# Fitting an antibody Fv to the ABM domain-containing protein of a Chloroflexota bacterium

This site mixes chemistries that need different partners. Its strands expose tryptophans and aliphatic side chains beside arginine and histidine, with glutamate and bare loop backbone nearby. A binder has to cover the greasy patches without stranding the polar groups among them.

Target sequence: MTQPTAPVLLLTAWHLPRVRSMPRAFWLARRLDRDGRAAPGCVRMHRWISRRSVLLTSWWESRDAALAWRASSTFRELDERLRAIDGVEARVELRGGEDAES

Starting Fv: VH: QVQLVQSGAEVKKPGASVKVSCRASGYTFTTNPISWVRQAPGQGLEWMGWILTRLGFADYSQKLQGRVTMTTDTSTNTVYMELRTLQSDDTAVYYCAREIYIKDGGAYIISLDVWGQGTTVTVSS VL: DVVMTQSPLSLPVTLGQPASISCRSSQSLLSSNGVNYLNWFQQGPGQSPRRLIYKASTRASGVPDRFSGSGSGTDFTLKISRVEAEDVGVYYCMQTFYNRFTFGGGTKVEIK

The predicted pose of the binder on its target:
Amino acid sequence: MTQPTAPVLLLTAWHLPRVRSMPRAFWLARRLDRDGRAAPGCVRMHRWISRRSVLLTSWWESRDAALAWRASSTFRELDERLRAIDGVEARVELRGGEDAES
Amino acid sequence: QVQLVQSGAEVKKPGASVKVSCRASGYTFTTNPISWVRQAPGQGLEWMGWILTRLGFADYSQKLQGRVTMTTDTSTNTVYMELRTLQSDDTAVYYCAREIYIKDGGAYIISLDVWGQGTTVTVSS
Amino acid sequence: DVVMTQSPLSLPVTLGQPASISCRSSQSLLSSNGVNYLNWFQQGPGQSPRRLIYKASTRASGVPDRFSGSGSGTDFTLKISRVEAEDVGVYYCMQTFYNRFTFGGGTKVEIK
């Protein structure tokens, strides 16, 4: 039996003010997807694209694994580049962990 | 014993909707996503989409985007697949299948290990 | 979407003889960790599919050792070393590497 015992979901969303910014956001999100799939404890990584939003949903074997990814230099660098797109709104949510921010 | 038990056969007219249920037992329902797969008569398997039972988050095949909705009821360990605006080429056997994640050599393997018995949906004038 | 192409579409086989089924993916299924996200399913007449192989070459529990899988990246093969009457049915490959899973078109194995 190898199923994760306490899996958590990490939701990361970037909403862009203009559709013309979507190609750059697509490219950056593709890199996050590729690198996140290789991160320790990542079970599944799924990229959603809507009109002016990119959502990265990721399933992690534990809360600690998800937090380590969020804190990684890889995630921080690519998140910073996404946030540098003028007028971007970014949100991050962790679900299924005991220590959710309150 | 892990089981997925589906609702019974349905006969529908074009333009109607169908909602098929899939009740899970023998494991912790919220630990595994459920995929839906259909098979038209004499045809191959077609993946329709999946739902993350823990959070009710779903994604669908491109072909079916906009016509299909998957939902869960965690109080009854049941997943529902609703297909709207039915046409004759939606006639098929519809299966639910449990997705599993197995850690092997530092990676997670994604597969469909347990399948429901199938639900025949017939769309005819 | 990733296209999975199987060959042959129909495979008549004499009982006791080997069978070989090919599956090709339009994109690589090999992860950076060296894992191939390729599954094989068997569907007997009138039955639900059952899993035969995952990780390209690992047999699922209860699958006879006459079934073996091989290949990597884009090219994969399922072999049955000696076909038995119970092996008749349609065989499907399926990738689970990309967001939306896709099946091959199927290979019908039948006794001639």
């Amino acid at each position: 039996m190898t199923q994760p015992t306490a899996p958590v979901l990490l939701l990361t969303a970037w909403h862009l003010p203009r559709v013309r910014s979507m190609p750059r956001a697509f490219w950056l999100a593709r890199r996050l997807d590729r690198d996140g799939r290789a991160a320790p404890g990542c079970v599944r990584m799924h990229r959603w694209i809507s009109r002016r939003s990119v959502l990265l949903t990721s399933w992690w074997e534990s809360r600690d694994a998800a937090l380590a990814w969020r804190a990684s230099s890889t995630f921080r660098e690519l998140d910073e580049r996404l946030r540098a797109i003028d007028g971007v709104e970014a949100r991050v949510e962790l679900r299924g962990g005991e220590d959710a921010e309150s | 014993q892990v089981q997925l038990v589906q609702s019974g056969a349905e006969v529908k007219k074009p333009g109607a909707s169908v909602k098929v249920s899939c009740r899970a037992s023998g494991y912790t329902f919220t630990t595994n996503p459920i995929s839906w797969v259909r098979q038209a008569p004499g045809q191959g398997l077609e993946w329709m989409g999946w739902i993350l039972t823990r959070l009710g988050f779903a994604d669908y095949s491109q072909k079916l985007q906009g016509r299909v909705t998957m939902t869960t009821d965690t109080s009854t360990n049941t997943v529902y697949m609703e297909l709207r605006t039915l046409q004759s080429d939606d006639t098929a056997v519809y299966y639910c299948a449990r997705e599993i994640y197995i850690k092997d050599g530092g990676a997670y393997i994604i597969s469909l290990d347990v399948w429901g018995q199938g639900t025949t949906v017939t769309v005819s004038s | 979407d990733v296209v999975m192409t199987q060959s042959p579409l129909s495979l008549p086989v004499t009982l006791g003889q080997p069978a070989s089924i090919s599956c090709r993916s339009s994109q690589s299924l090999l992860s950076s960790n060296g894992v191939n996200y390729l599954n094989w399913f068997q569907q007997g007449p009138g039955q639900s599919p059952r899993r035969l192989i995952y990780k390209a070459s690992t047999r699922a529990s209860g699958v006879p050792d006459r079934f073996s899988g091989s290949g990597s990246g884009t090219d994969f093969t399922l072999k049955i070393s000696r076909v038995e009457a119970e092996d008749v049915g349609v065989y499907y490959c399926m990738q689970t590497f990309y967001n939306r899973f896709t099946f091959g078109g199927g290979t019908k194995v039948e006794i001639k």

Structures here are computed rather than measured, and each verdict on binding is a prediction drawn from the modelled interface. Numbering is sequential along each chain. Antibody residues carry a VH or VL prefix, and unprefixed residues belong to the target. Each mutant is built on and compared with the template, the best design so far.

## VH L52H/I102M

The modelled interface deteriorates sharply. In the template, VH Leu52 in CDR-H2 lies against Trp59, while VH Ile102 in CDR-H3 only grazes Thr2. A polar imidazole may suit the tryptophan less well than leucine does, but the mutant has no reliable pose to confirm this. Both mutations are dropped.

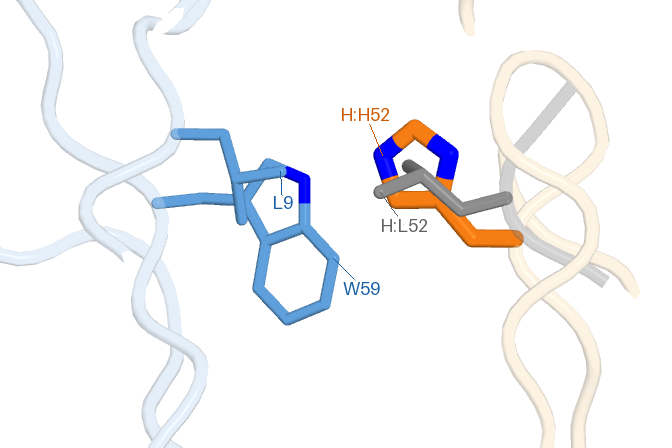
VH L52H near Leu9 and Trp59, with the old side chain gray, the new one orange and target residues blue. In every panel, a dashed line is a polar contact in that particular model; the text follows the consensus of the predictions, so the two can differ.

## VH I100F/Y101T

Computed binding goes down steeply, and no convincing pose emerges. VH Ile100 hardly reaches Gln3, but VH Tyr101 is central to CDR-H3: it covers Val43, Arg44 and Trp59 and hydrogen-bonds to Arg44 and, through its backbone, Gln3. Threonine is probably too short to fill that space.

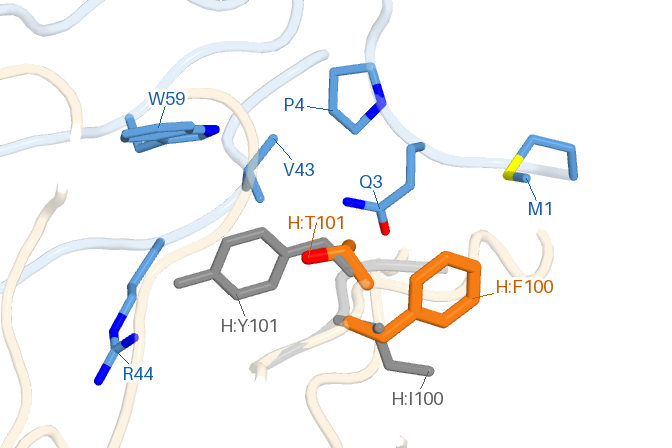
VH I100F/Y101T laid onto the template pose, near Gln3, Val43, Arg44 and Trp59.

## VH F57D/D59N/I100N

This mutant is predicted to weaken binding, and its placement is uncertain. In CDR-H2, VH Phe57 rests on Trp48 and Thr57, while VH Asp59 hydrogen-bonds to His46 and touches Trp48. Replacing the phenyl ring with a carboxylate plausibly costs hydrophobic cover, although the neutralized VH Asn59 and peripheral VH Asn100 may contribute.

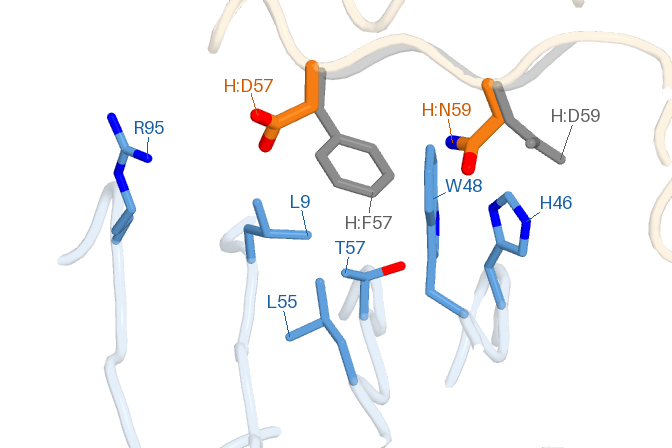
VH F57D/D59N laid onto the template pose, near His46, Trp48 and Thr57.

## VH A58W with VL N99D

Together these are predicted to be strongly deleterious, leaving no dependable pose. VL Asn99 in CDR-L3 sits on His46 and hydrogen-bonds to Arg37 and the Arg47 backbone. Aspartate looks attractive beside arginine, but it gives up the amide's hydrogen-bond donor. Alternatively, tryptophan may not fit where VH Ala58 just brushes Trp48.

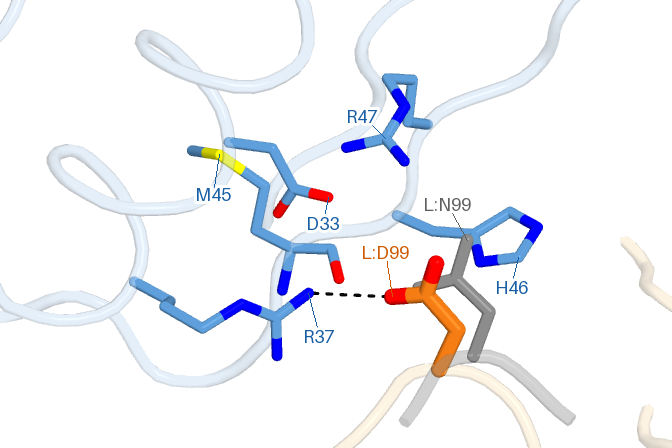
VL N99D among Asp33, Arg37, His46 and Arg47.

## VH Y101F with VL F101Y

The pair is predicted to destabilize the complex severely. Both template rings contact Arg44. One mutation removes the hydroxyl from VH Tyr101, which hydrogen-bonds to that arginine, and the other adds a hydroxyl to VL Phe101. Without a trustworthy pose or separate mutants, neither can be blamed.

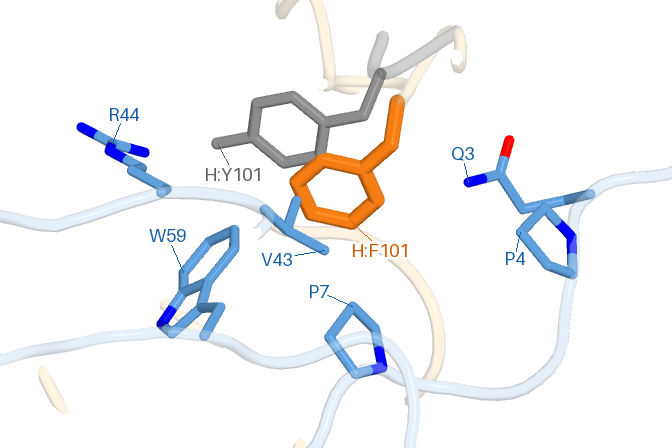
VH Y101F beside Val43, Arg44 and Trp59.

## VH A107P/Y108W

Computed binding goes up substantially, and this mutant becomes the template. VH Tyr108 in CDR-H3 lay on Pro4, Cys42, Val43 and Glu61. The larger indole leaves Cys42 but spreads along Pro4 through Pro7, with a backbone hydrogen bond to Glu61. VH Pro107 skims Glu61, where alanine had no steady contact, and may stiffen the loop.

The pose also shifts. VH Trp50 and VH Leu52 reach Trp48, VH Arg54 replaces VH Leu55 against Leu9, and VH Phe57 and VH Asp59 leave Thr57 and Trp48, respectively. The gain could come from either mutation or their combination.

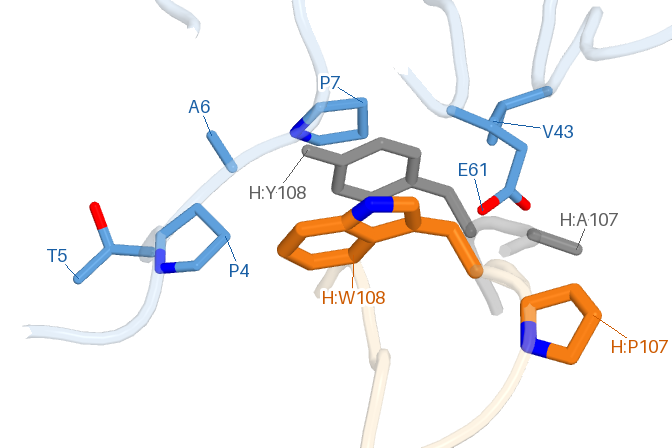
VH A107P/Y108W near Pro4 through Pro7, Val43 and Glu61, with the old binder laid onto the new pose.

## VH L52F with VL S32R/F101H

A large deterioration of the modelled interface follows, with no settled pose. VH Leu52 now contacts both Trp48 and Trp59, where phenylalanine may be too bulky. Arginine replaces the small VL Ser32 in CDR-L1, which hydrogen-bonds to the Ala39 backbone, and histidine adds polarity where VL Phe101 grazes Arg44.

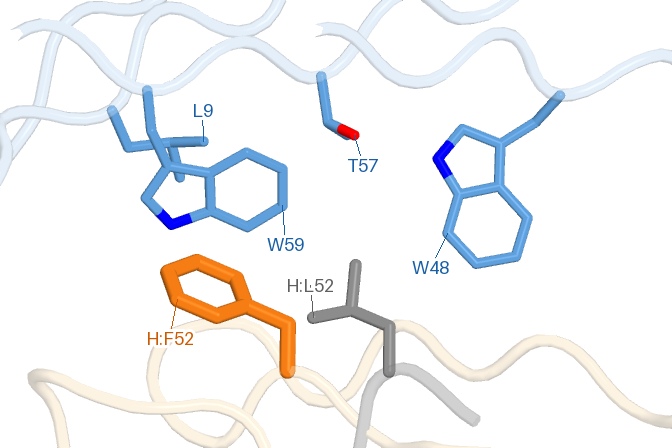
VH L52F near Trp48 and Trp59.

## VH L55G/Y101L with VL N33M

These mutations are predicted to weaken binding greatly, and the mutant cannot be placed with confidence. Leucine lacks the flat ring that VH Tyr101 presents to Pro7, Arg44 and Trp59. Methionine cannot reproduce the hydrogen bonds from VL Asn33 to the Gly41 and Cys42 backbone. VH Leu55 makes only light contacts, though glycine could loosen its loop.

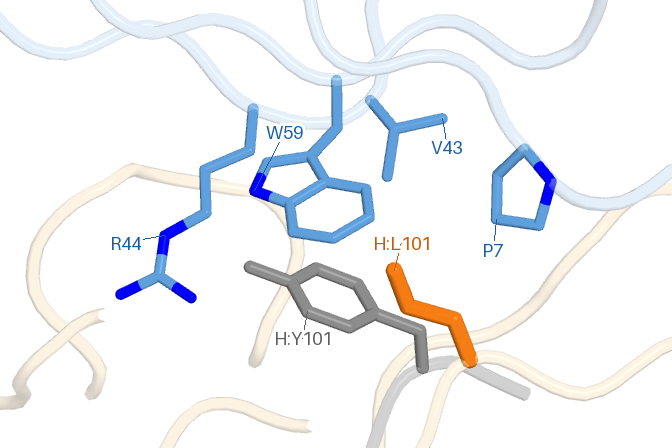
VH Y101L among Pro7, Val43, Arg44 and Trp59.

## VH D59M/P107M

Here computed binding goes down. VH Met59 spreads over His46, Trp48, Leu55 and Thr57 but loses the aspartate's hydrogen bond to His46. VH Met107 grazes Arg37 and Ala38 instead of Glu61. The pose moves, pulling VH Trp50 off His46 and Trp48, and VH Leu52 off Trp48. New contacts elsewhere apparently fail to compensate.

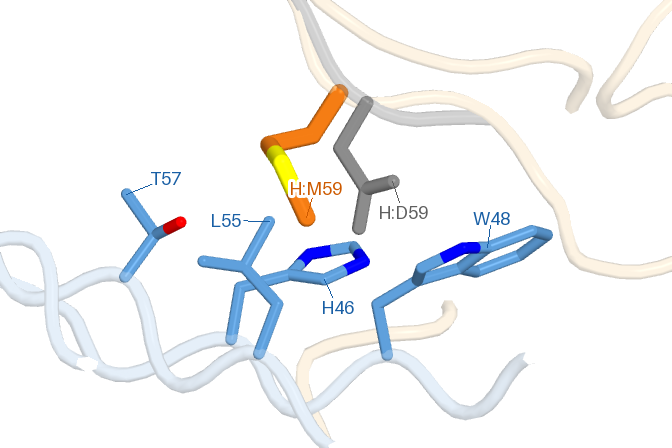
VH D59M near His46, Trp48, Leu55 and Thr57, with the old binder laid onto the new pose.

## VH F57I/Y101R/I110Y

The combination is predicted to be highly deleterious and yields no credible pose. VH Arg101 would bring positive charge beside Arg44, while tyrosine could crowd the spot where VH Ile110 packs against that same arginine. Isoleucine also reshapes the contact of VH Phe57 with Trp48 and Leu55. Repulsion and crowding are both plausible explanations.

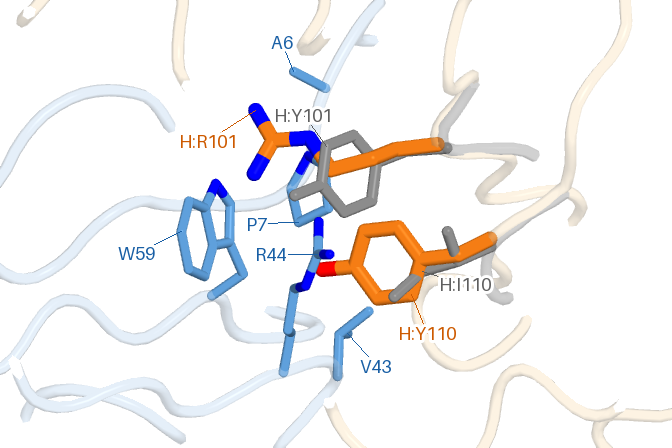
VH Y101R/I110Y laid onto the template pose, near Pro7, Arg44 and Trp59.

## VH D59E/E99D

Swapping these acids is predicted to destabilize the complex markedly. Yet VH Glu59 still hydrogen-bonds to His46, and VH Asp99 keeps the CDR-H3 salt bridge to Arg44. VH Arg54 trades packing on Leu9 for a salt bridge to Glu93. The contacts do not explain so large a loss, though the altered side-chain lengths might strain the geometry.

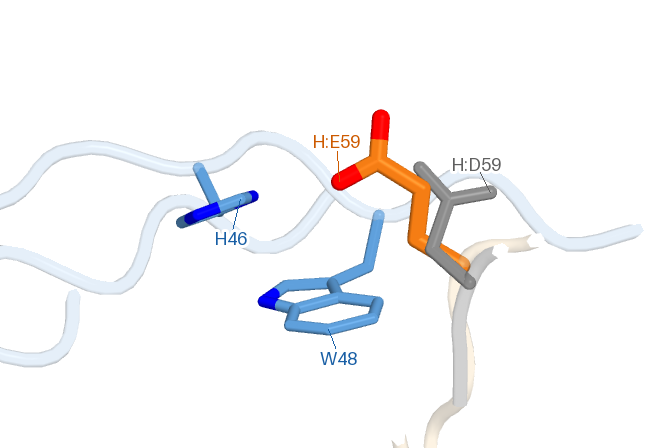
VH D59E beside His46 and Trp48.

## VH D59N/Y101W

The modelled interface deteriorates badly. VH Asn59 touches Trp48 but no longer engages His46. VH Trp101 still covers Arg44 and Trp59 but lacks the tyrosine's hydrogen bond to Arg44. In the shifted pose, VH Leu52 leaves Trp59 and VH Trp108 leaves Thr5 and Ala6, suggesting that the larger ring may displace its neighbours.

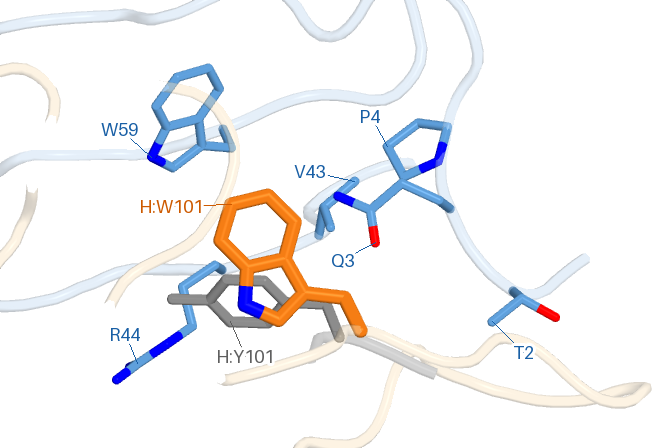
VH Y101W near Pro4, Val43, Arg44 and Trp59, with the old binder laid onto the new pose.

## VL Y37V/N99M

Computed binding falls a long way, with no well-defined pose. VL Tyr37 in CDR-L1 hydrogen-bonds to the Val43 backbone, and VL Asn99 to Arg37. Both replacements are nonpolar, so they probably leave those target groups without partners.

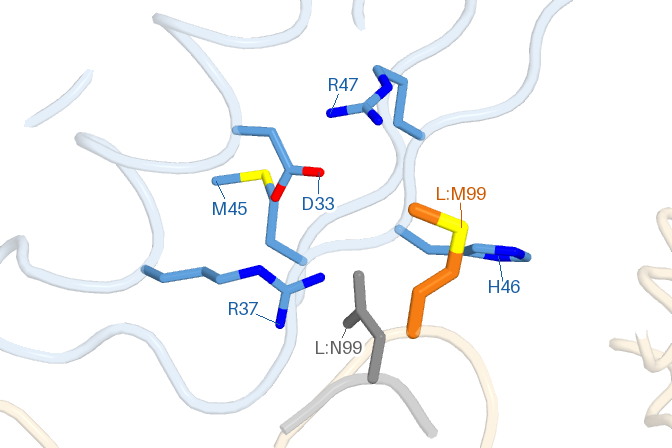
VL N99M near Arg37, Met45 and His46.

## VH P33N with VL L30V

This pair is predicted to be beneficial and is carried forward. VH Asn33 in CDR-H1 only brushes Arg44, as proline did, and VL position 30 has no steady target contact before or after. Elsewhere, VH Asp59 regains Trp48 and VL Phe97 settles against Arg37. The effect may be indirect, through loop shape.

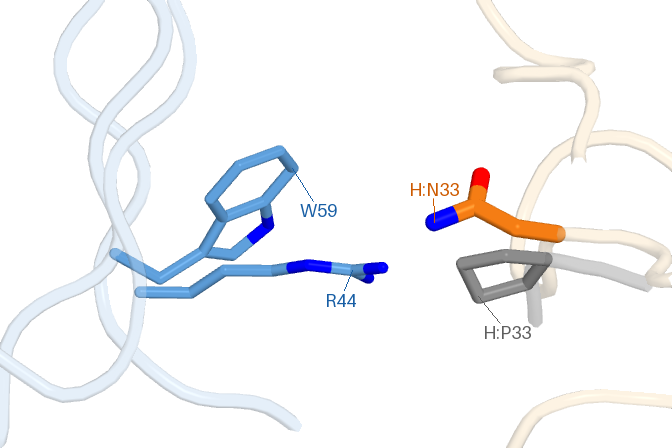
VH P33N near Arg44 and Trp59.

## VH I110V with VL N99T

These small changes are predicted to weaken binding considerably, and the pose becomes unreliable. In this template, VL Asn99 hydrogen-bonds to Arg44, His46 and the Met45 backbone, a network that threonine probably cannot span. Valine also trims the side chain that VH Ile110 holds against Arg44.

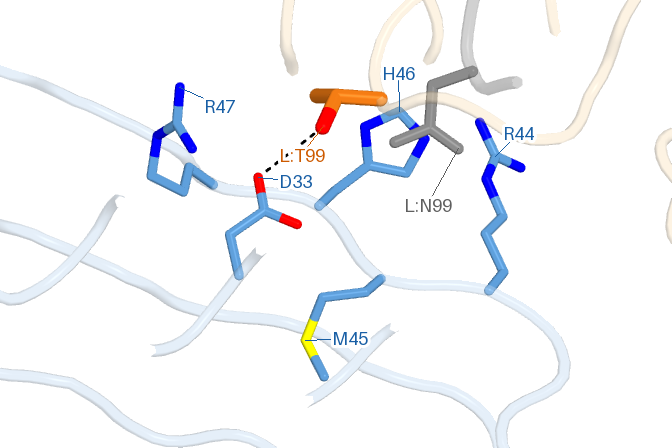
VL N99T near Arg44, Met45 and His46.

## VH I110L with VL Y37R/N99T

The mutant is predicted to be severely deleterious. VH Leu110 keeps its contact with Arg44, but VL Thr99 merely packs on His46, without the asparagine's hydrogen bonds. VL Arg37 loses the tyrosine's bond to the Val43 backbone, VL Asn33 lets go of Gly41, and VH Tyr101 stops packing on Arg44. The eroded VL polar network is the likeliest cause.

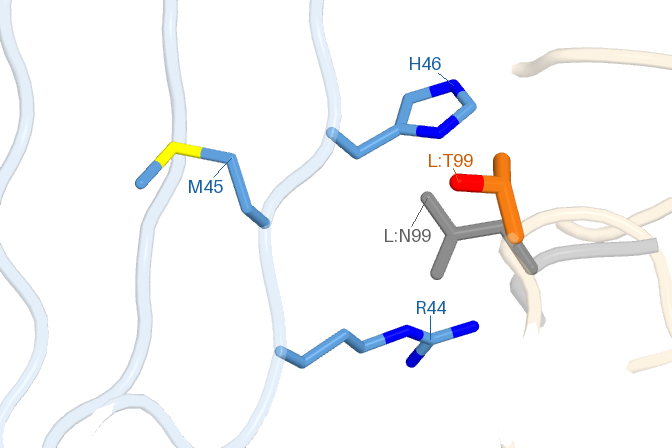
VL N99T beside Arg44, Met45 and His46.

## VH F57L/Y101F/W108Y

The modelled interface improves, making this the new template. VH Leu57 keeps Trp48 while releasing Leu55. VH Phe101 retains Pro7, Val43 and Trp59 but gives up Arg44 and the tyrosine's hydrogen bonds. VH Tyr108 covers less of the N-terminal loop than tryptophan did, yet adds a hydrogen bond to the Ala6 backbone. VL Asn99 loses its bond to His46.

No single mutation can claim the gain. Still, neither the hydroxyl at VH 101 nor the indole at VH 108 appears essential. The earlier loss with VH Y101F may therefore reflect VL F101Y or the different template.

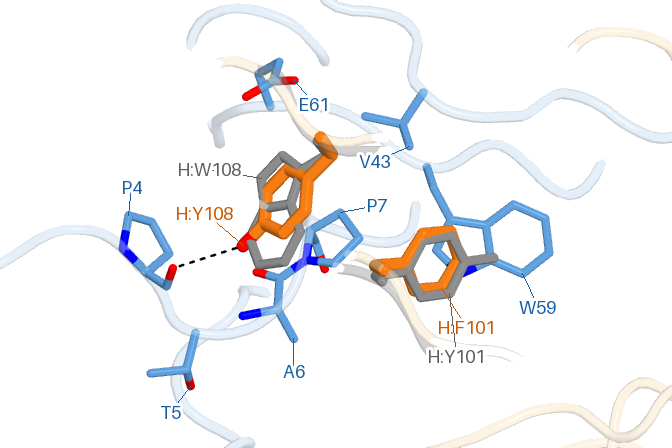
VH Y101F/W108Y near Ala6, Pro7, Val43, Trp59 and Glu61.

## VH F101W with VL N33R

Computed binding goes down sharply, so the template stays. VH Trp101 adds contacts with Ala6 and Arg44, and VL Asn99 gains hydrogen bonds. However, VL Arg33 abandons the Gly41 and Cys42 backbone and scarcely reaches Glu61, while VL Ser32 loses Ala39 and VL Phe97 stops packing on Arg37. Losing the CDR-L1 grip probably outweighs the additions.

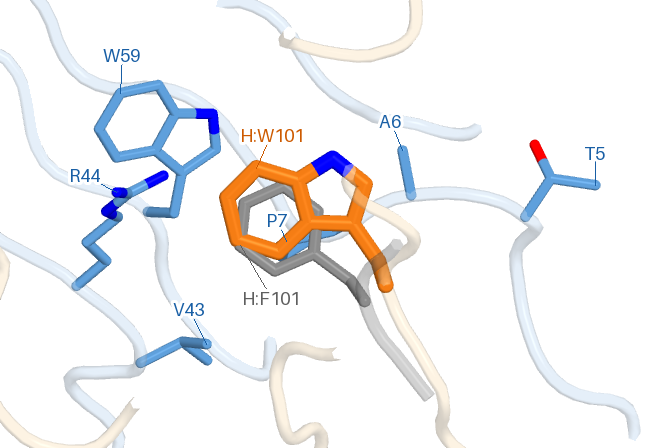
VH F101W among Ala6, Pro7, Val43, Arg44 and Trp59.

## What the predictions favor

The best design carries VH P33N/F57L/Y101F/A107P and VL L30V, with VH 108 back at tyrosine. Its modelled interface is confident, and it is predicted to bind far better than the starting Fv.

Final Fv: VH: QVQLVQSGAEVKKPGASVKVSCRASGYTFTTNNISWVRQAPGQGLEWMGWILTRLGLADYSQKLQGRVTMTTDTSTNTVYMELRTLQSDDTAVYYCAREIFIKDGGPYIISLDVWGQGTTVTVSS VL: DVVMTQSPLSLPVTLGQPASISCRSSQSLVSSNGVNYLNWFQQGPGQSPRRLIYKASTRASGVPDRFSGSGSGTDFTLKISRVEAEDVGVYYCMQTFYNRFTFGGGTKVEIK

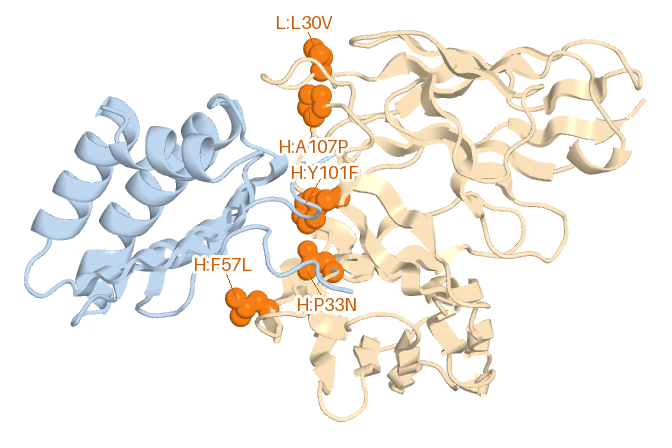
The final complex, with the target pale blue, the binder pale orange and side chains that differ from the start as orange spheres.

Most mutations came in groups, so these preferences are inferences. On the hydrophobic strands, the predictions favor nonpolar cover: VH Trp50, VH Leu52 and leucine or phenylalanine at VH 57 around Trp48, and phenylalanine or tyrosine at VH 101 against Pro7, Val43 and Trp59. An aromatic at VH 108, preceded by proline, suits the N-terminal loop.

Among the charged contacts, they favor VH Glu99 paired with Arg44, flanked by VH Ile110 and VL Phe101, and VH Lys103 paired with Glu61. Aspartate remains preferred at VH 59, beside His46 and Trp48.

The exposed backbone from Ala39 to Val43 appears to want the hydrogen bonds of VL Ser32, VL Asn33 and VL Tyr37, while VL Phe97 holds Arg37. Asparagine is favored at VL 99 too, although its contacts vary between models.

The predictions argue against arginine at those CDR-L1 positions, extra positive charge beside Arg44, tryptophan or nonaromatic residues at VH 101, and resizing the acids together. Added contact area is a poor guide when it costs the neighbouring residues their hold on the target.